A binder for this site on a DUF1876 domain-containing protein from Streptomyces faces a mixed chemical problem. It has to cover hydrophobic side chains on a helical surface while satisfying the charged and polar groups beside them, which give up water when buried.

Target sequence: MPHTEEWKVRLYLFEEEDRTKARVVLDTGTKQLTGHGAAHRNPVDPDVPEIGDELAAGRALYDLGRQLVEVADRDLERMNSPENGRRAGPSSDRTVPTPEHMRRG

Starting design, a 74-residue minibinder: SREELAREMLAYMERESGGLFSKFEMRNLREAILAGDADLVEKIFENFIEDQVPPEEREEAREFLRYHLERLRA

Predicted structure:
């Protein structure tokens, strides 16, 4: 049976006199990640504010995407470690409700 | 030579940006270096540092810039 999962992404642009900053927030319901980007307008650049917005936003989205892959890598490392995934990470997502005596081994 | 300076500075920018850069930013910097416009080179590179270089690496990046500006101005 197919399952659909929704994640929320909000991207904020902060336009200043000669630069734009971007912050993108990803909320998966269990994690929140923030990506950052920035873009100055150089003297020889056309005076088109949307270009700075696009560059800053793109950098913020890329930064977020890089962080997501890093999260996935860490999760895989926990699963593949000699200790196995239950030992490396927080106890919660290997979760069956564990009787208290078993949680600490 | 200015071509050597351009190769060194653009390689630095590409590496520090993690490959995430605008080809127009690269072209503008290259053209400024080849024209010998040290003030424009400085401004473009300082903007790159503020936009894409992590704060803990910025002092090194500014030393790199100073070294290359001295060669460009020589």
């Amino acid at each position: 049976m197919p399952h659909t999962e929704e994640w929320k992404v909000r991207l904020y642009l902060f336009e200043e006199e000669d630069r734009t900053k971007a912050r993108v927030v990803l909320d998966t319901g269990t994690k929140q990640l923030t990506g950052h980007g920035a873009a100055h307008r150089n003297p020889v650049d056309p005076d088109v504010p949307e270009i700075g917005d696009e560059l800053a936003a793109g950098r913020a989205l890329y930064d977020l995407g890089r962080q997501l892959v890093e999260v996935a890598d860490r999760d895989l490392e926990r699963m593949n470690s000699p200790e196995n995934g239950r030992r490396a990470g927080p106890s919660s997502d290997r979760t069956v409700p564990t009787p208290e005596h078993m949680r600490r081994g | 030579s200015r071509e050597e300076l351009a190769r060194e500075m653009l390689a630095y920018m590409e590496r520090e940006s993690g490959g995430l850069f605008s080809k127009f930013e690269m072209r503008n910097l290259r053209e400024a270096i080849l024209a010998g416009d040290a003030d424009l080179v400085e401004k473009i590179f300082e903007n790159f540092i503020e936009d894409q270089v992590p704060p803990e690496e910025r002092e090194e990046a500014r030393e790199f810039l100073r070294y290359h500006l001295e060669r460009l101005r020589a």

The target presents I51, L55, R59 and Y62 on the helical surface, R19, A38, A39 and H40 on strands, and a loop running from N42 to P46. All structures and changes in binding described here are computed predictions, not measurements. Each round mutates the binder and compares it with the reference, the best design so far.

## Round 1: S22W and E50N

Binder loop residue S22 rests against target L55, and E50, in binder helix 3, hydrogen-bonds to target H40. What do S22W and E50N do?

Result: Predicted affinity decreases, and the starting design remains the reference. The variant cannot be placed reliably on the target, so crowding by tryptophan is only a possibility.

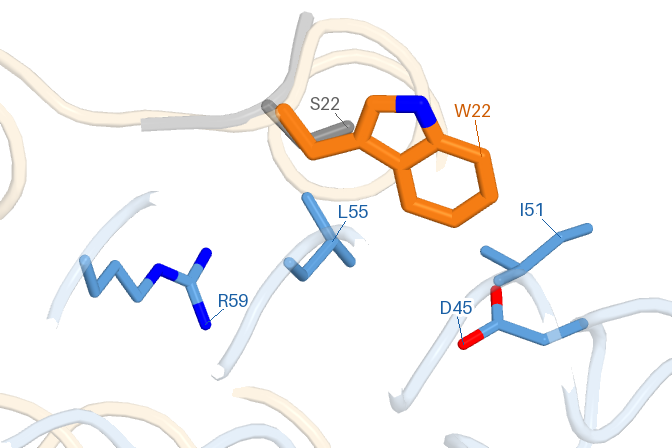
S22W laid onto the reference pose near target I51, L55 and R59, with the old side chain gray, the new one orange and target residues blue. In every panel, a dashed line is a polar contact in that particular model; the description keeps to bonds found in a majority of the models.

## Round 2: E50M and Q52M

In binder helix 3, E50 bonds to target H40 and Q52 lies against target R59. How do the nonpolar replacements E50M and Q52M fare?

Result: Predicted affinity is essentially unchanged, and the reference stays. M50 only grazes target H40, M52 still meets target R59, and the binder's L20 backbone gains a hydrogen bond to that arginine. Losses and gains may cancel.

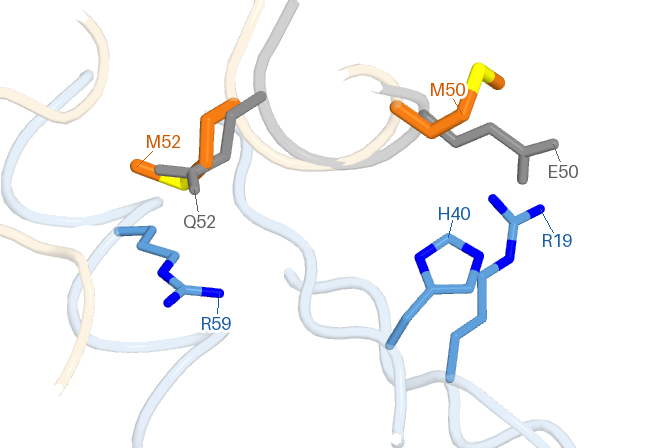
E50M and Q52M with target R19, H40 and R59.

## Round 3: N28R and N47F

N28, in binder helix 2, touches target V44 and hydrogen-bonds to target D45. N47, in binder helix 3, touches target H40 and hydrogen-bonds to target N42. What follows from N28R with N47F?

Result: The pair is expected to reduce affinity greatly and is dropped. No dependable binding mode emerges. Small amides may fit the target loop better than bulky groups do.

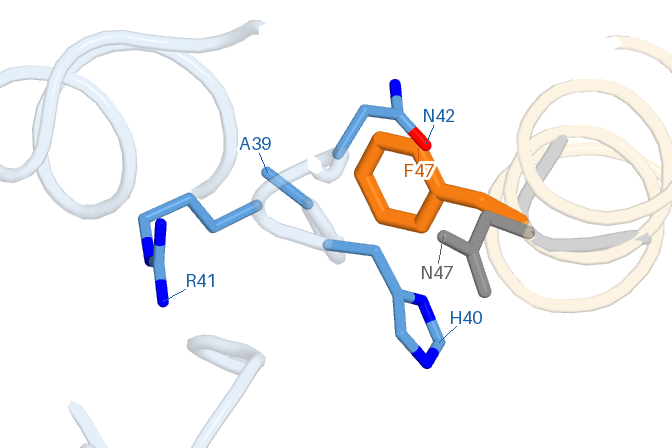
N47F overlaid on the reference pose, with target H40, R41 and N42.

## Round 4: S22A and M26Q

Binder S22 contacts target L55, while M26, in binder helix 2, has no lasting target contact. What is the effect of S22A with M26Q?

Result: Predicted affinity increases greatly, and both mutations enter the reference. A22 scarcely reaches target L55, but binder F24 now lies against target D45 and I51. The binder's L20 backbone gains a hydrogen bond to target R59, while binder E50 loses its bond to target H40. Alanine may let its neighbors settle closer, although M26Q could also contribute.

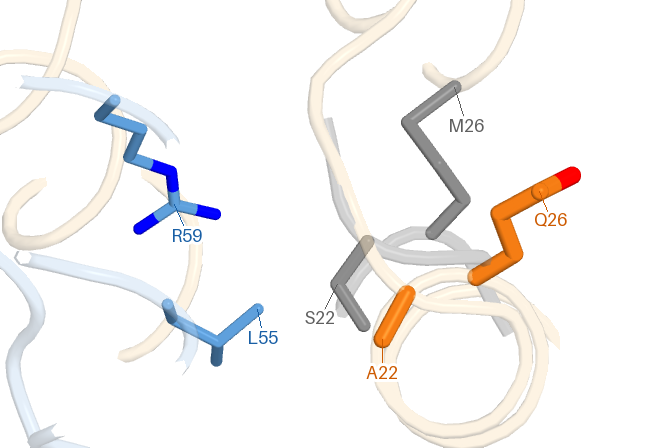
S22A and M26Q with target L55 and R59.

## Round 5: N47H and D51F

Binder N47 spans target H40 and N42. D51, in binder helix 3, sits against target A38, A39 and H40, hydrogen-bonding to the histidine's backbone and side chain. What happens with N47H and D51F?

Result: Predicted affinity decreases sharply, so neither is kept. The modelled complex is uncertain, but phenylalanine cannot make the aspartate's hydrogen bonds, which is a likely cost.

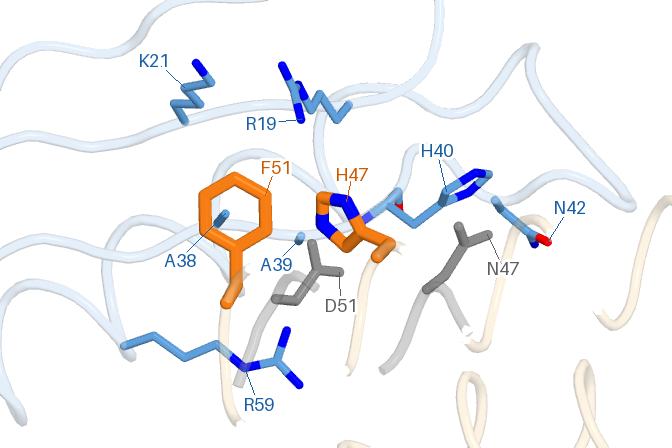
N47H and D51F with target A38, A39, H40 and N42.

## Round 6: L20D and D51Y

Binder loop residue L20 leans on target R59 and Y62, and binder D51 bonds to target H40. How does the design respond to L20D and D51Y?

Result: A large loss of affinity is predicted, with no reliable placement, and the reference holds. Aspartate probably sacrifices leucine's nonpolar contact, while tyrosine may be too large to sit against the target strand.

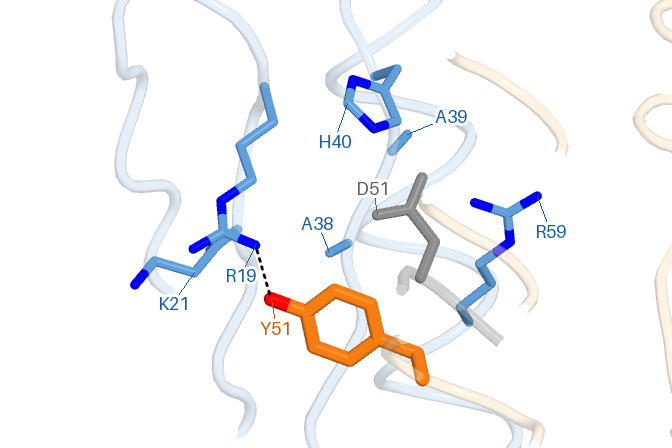
D51Y with target A38, A39 and H40.

## Round 7: L20W and A22W

In the binder loop, L20 contacts target R59 and Y62, and A22 just brushes target L55. What do L20W and A22W bring?

Result: They are expected to reduce affinity greatly and are discarded. W20 meets target G58 and Y62 but loses R59, and W22 lies on target L55. The binder shifts, and its F24 leaves target I51. The added bulk seems to displace existing contacts.

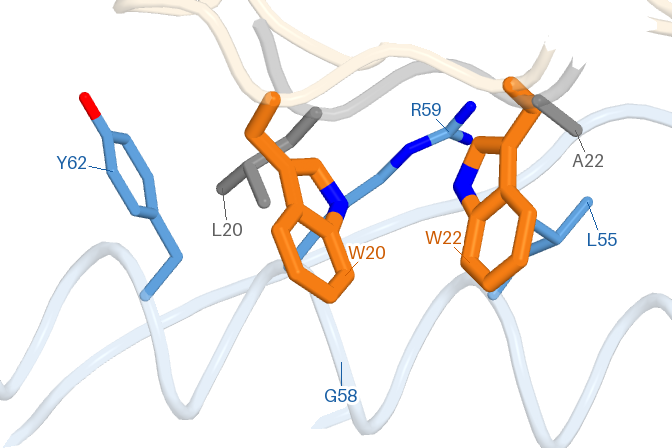
L20W and A22W with target L55, G58, R59 and Y62, the old binder laid onto the new pose.

## Round 8: N28R and I44L

Binder N28 contacts target V44 and D45, and I44, in binder helix 3, touches target N42. Where do N28R and I44L lead?

Result: Predicted affinity decreases steeply, leaving the reference in place. R28 keeps target V44 and forms a salt bridge with D45, while L44 still touches target N42. Binder E50 regains its hydrogen bond to target H40, but binder F24 loses target D45. The salt bridge may not repay the cost of desolvating charges and disturbing nearby packing.

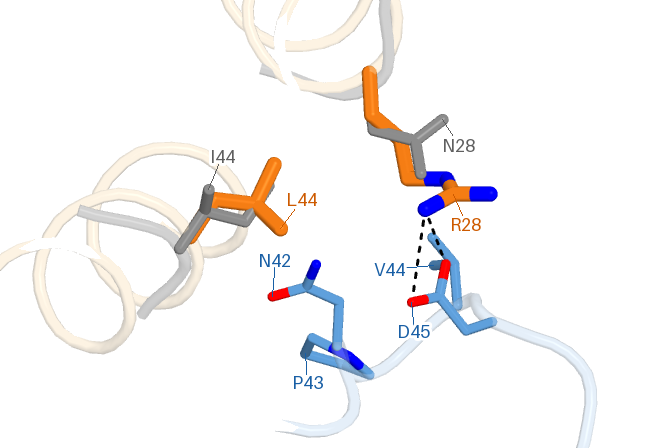
N28R and I44L with target N42, V44 and D45.

## Round 9: F24L and N28K

In binder helix 2, F24 covers target D45, I51 and L55, and N28 hydrogen-bonds to target D45. What comes of F24L with N28K?

Result: Predicted affinity decreases greatly, and the pair is set aside. With no trustworthy pose, one can only suggest that leucine covers less surface than the ring, or that lysine replaces the short amide poorly.

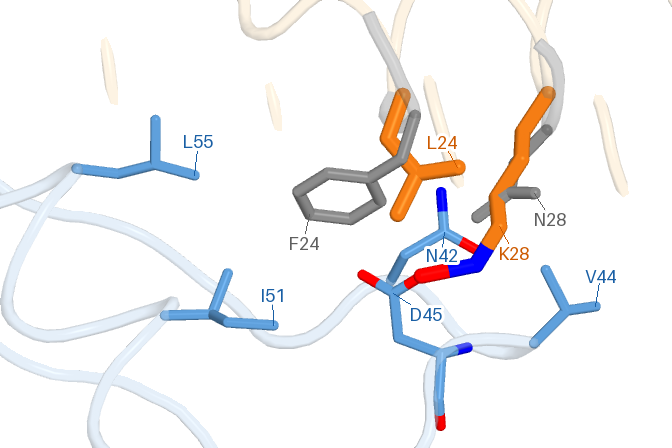
F24L and N28K with target V44, D45, I51 and L55.

## Round 10: A22L and L40A

Binder A22 lightly touches target L55, and L40, in binder helix 3, rests on target P43 and V44. What if A22L adds bulk while L40A removes it?

Result: This is expected to reduce affinity substantially and is not retained. The binding geometry is unresolved. Crowding at binder position 22 and lost cover over the target loop are both plausible.

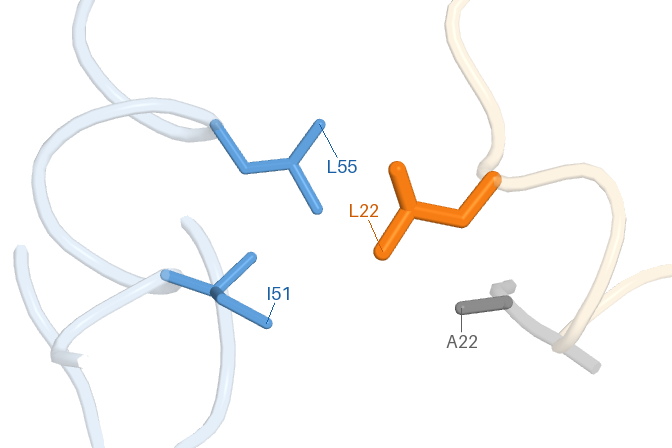
A22L with target I51 and L55.

## Round 11: E50Q and D51P

In the reference, binder E50 forms a salt bridge with target R19 and touches target H40, to which binder D51 bonds. How do E50Q and D51P compare?

Result: Predicted affinity is far lower, no convincing pose appears, and the reference stands. Proline lacks the carboxylate and may distort helix 3, while glutamine gives up the charge pairing.

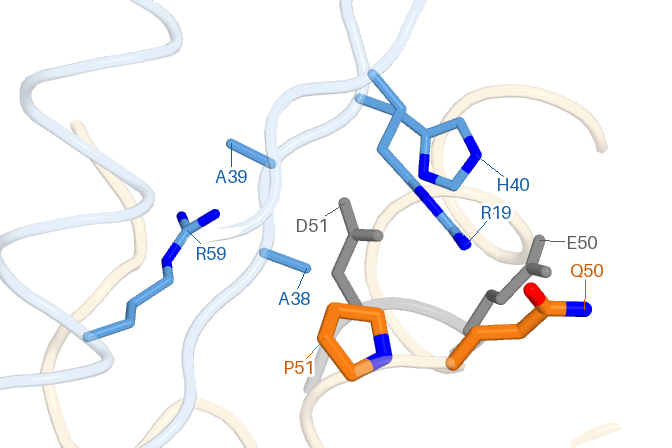
E50Q and D51P overlaid on the reference pose, with target R19, A38 and H40.

## Round 12: N28R and I44Y

Binder N28 meets target V44 and D45, and binder I44 meets target N42. What does N28R do alongside I44Y?

Result: Predicted affinity decreases sharply, and neither carries forward. R28 pairs with target D45 but leaves V44, while Y44 touches target N42 and P43 and hydrogen-bonds to D45. Binder F24 loses target D45, and binder L40 loses target V44. The new polar links apparently fail to offset the lost packing.

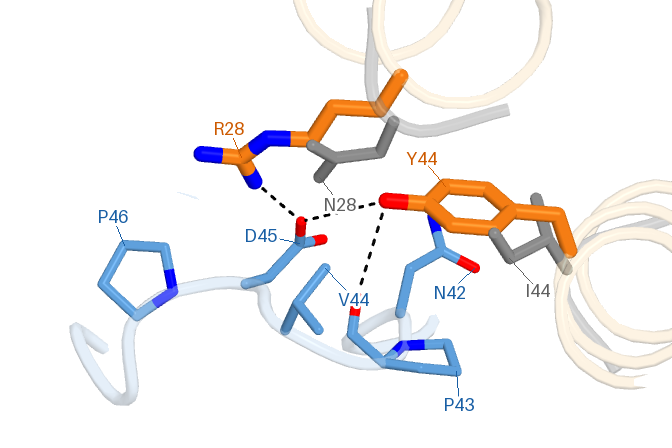
N28R and I44Y with target N42, P43, V44 and D45.

## Round 13: E50Q and Q52A

Binder E50 pairs with target R19, and binder Q52 now both touches and hydrogen-bonds to target R59. What changes with E50Q and Q52A?

Result: The mutations are expected to reduce affinity and are left out. Q50 trades the salt bridge for a hydrogen bond to target H40, and A52 makes no lasting contact. Binder F21 gains contact with target R59, and binder F24 with target P46, seemingly too little to compensate.

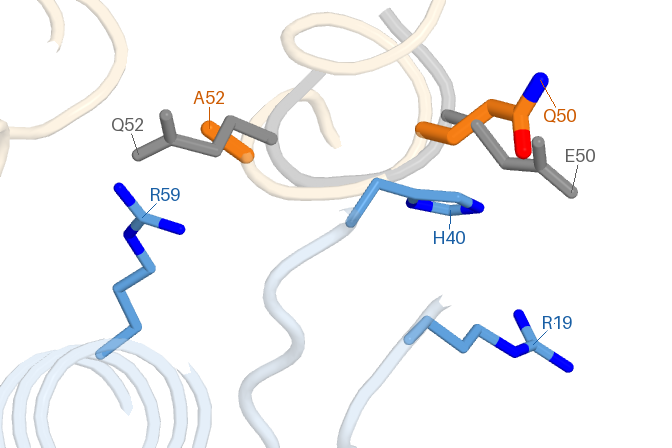
E50Q and Q52A with target R19, H40 and R59.

## Round 14: F21M and E57D

Binder loop residue F21 only skims target R59, and E57, in binder helix 4, has no persistent target contact. What do F21M and E57D do?

Result: They are expected to enhance affinity, and both join the reference. M21 still skims target R59 and D57 has no persistent partner on the target, so the contacts do not explain the gain.

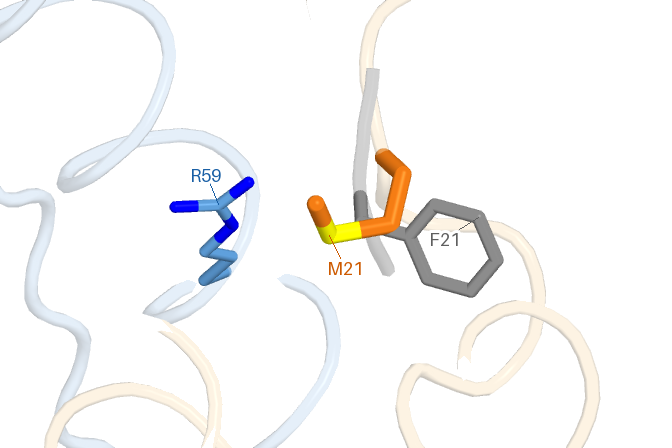
F21M with target R59.

## Round 15: N47F and E56R

Binder N47 touches target H40 and bonds to target N42, while E56, in binder helix 4, makes no stable target contact. How do N47F and E56R fare?

Result: Predicted affinity decreases, and the reference is retained. F47 keeps target H40 but loses the hydrogen bond to N42, R56 finds no stable target contact, and the binder shifts. The missing bond is a likely cause, though the charge reversal may matter too.

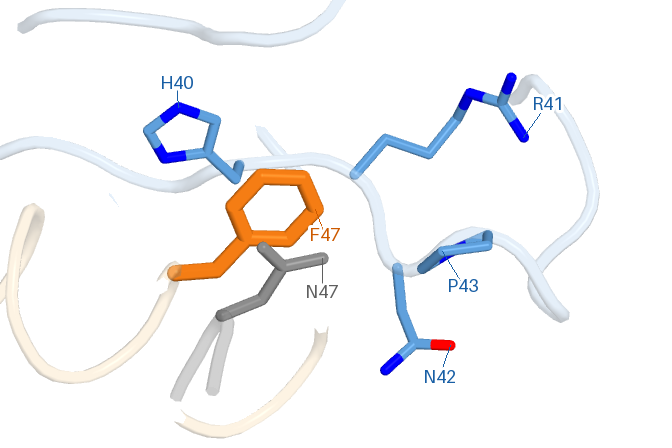
N47F with target H40, R41, N42 and P43.

## Round 16: F24Y and D51A

Binder F24 covers target D45, I51 and L55, and binder D51 engages target A38, A39 and H40. What follows from F24Y with D51A?

Result: Predicted affinity decreases greatly, and neither is adopted. Y24 keeps the ring's contacts and adds target P46, and binder A22 settles against target L55. A51, however, touches only target A38. The lost hydrogen bonds to target H40 are the likelier explanation.

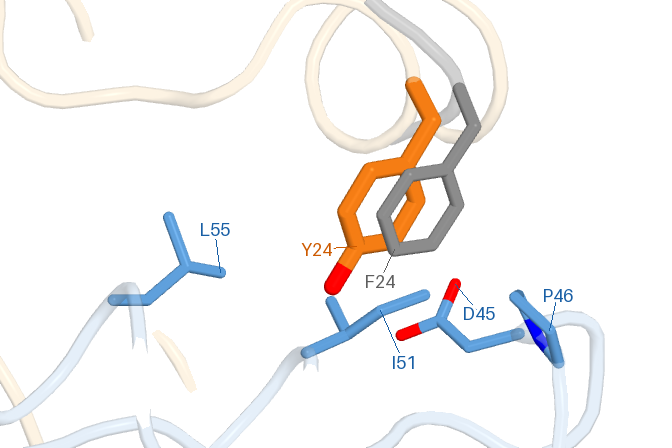
F24Y with target D45, P46, I51 and L55.

## The final design

The best design carries S22A, M26Q, F21M and E57D. Its predicted affinity is far higher than that of the start, and its interface is modelled with confidence.

Final sequence: SREELAREMLAYMERESGGLMAKFEQRNLREAILAGDADLVEKIFENFIEDQVPPEDREEAREFLRYHLERLRA

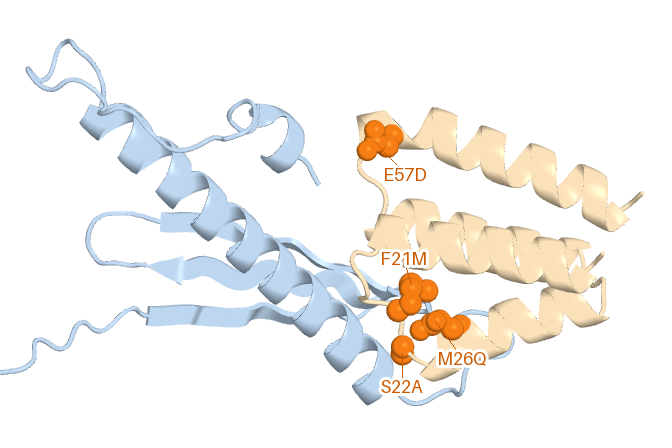
The final complex, with the target pale blue, the binder pale orange and side chains that differ from the start as orange spheres.

## What this target wants

Every round changes a pair of residues, so preferences at single positions are inferences. Along the target strand and loop, the predictions favor short polar side chains: binder D51 bonding to target H40, binder N47 to target N42, and binder N28 to target D45. Binder L40, K43 and I44 cover the adjoining loop surface.

Toward the helical surface, they favor hydrophobic groups, with binder F24 on target I51 and L55, binder L20 on target R59 and Y62, and a small residue at binder position 22. Target R59 also takes a salt bridge from binder E25 and contact from binder Q52. Binder E50 pairs with target R19, although methionines at binder positions 50 and 52 are tolerated together in the starting design.

The predictions argue against replacing binder D51, putting rings at binder position 47, adding bulk at 22, or placing long cations at 28, even when a salt bridge to target D45 results.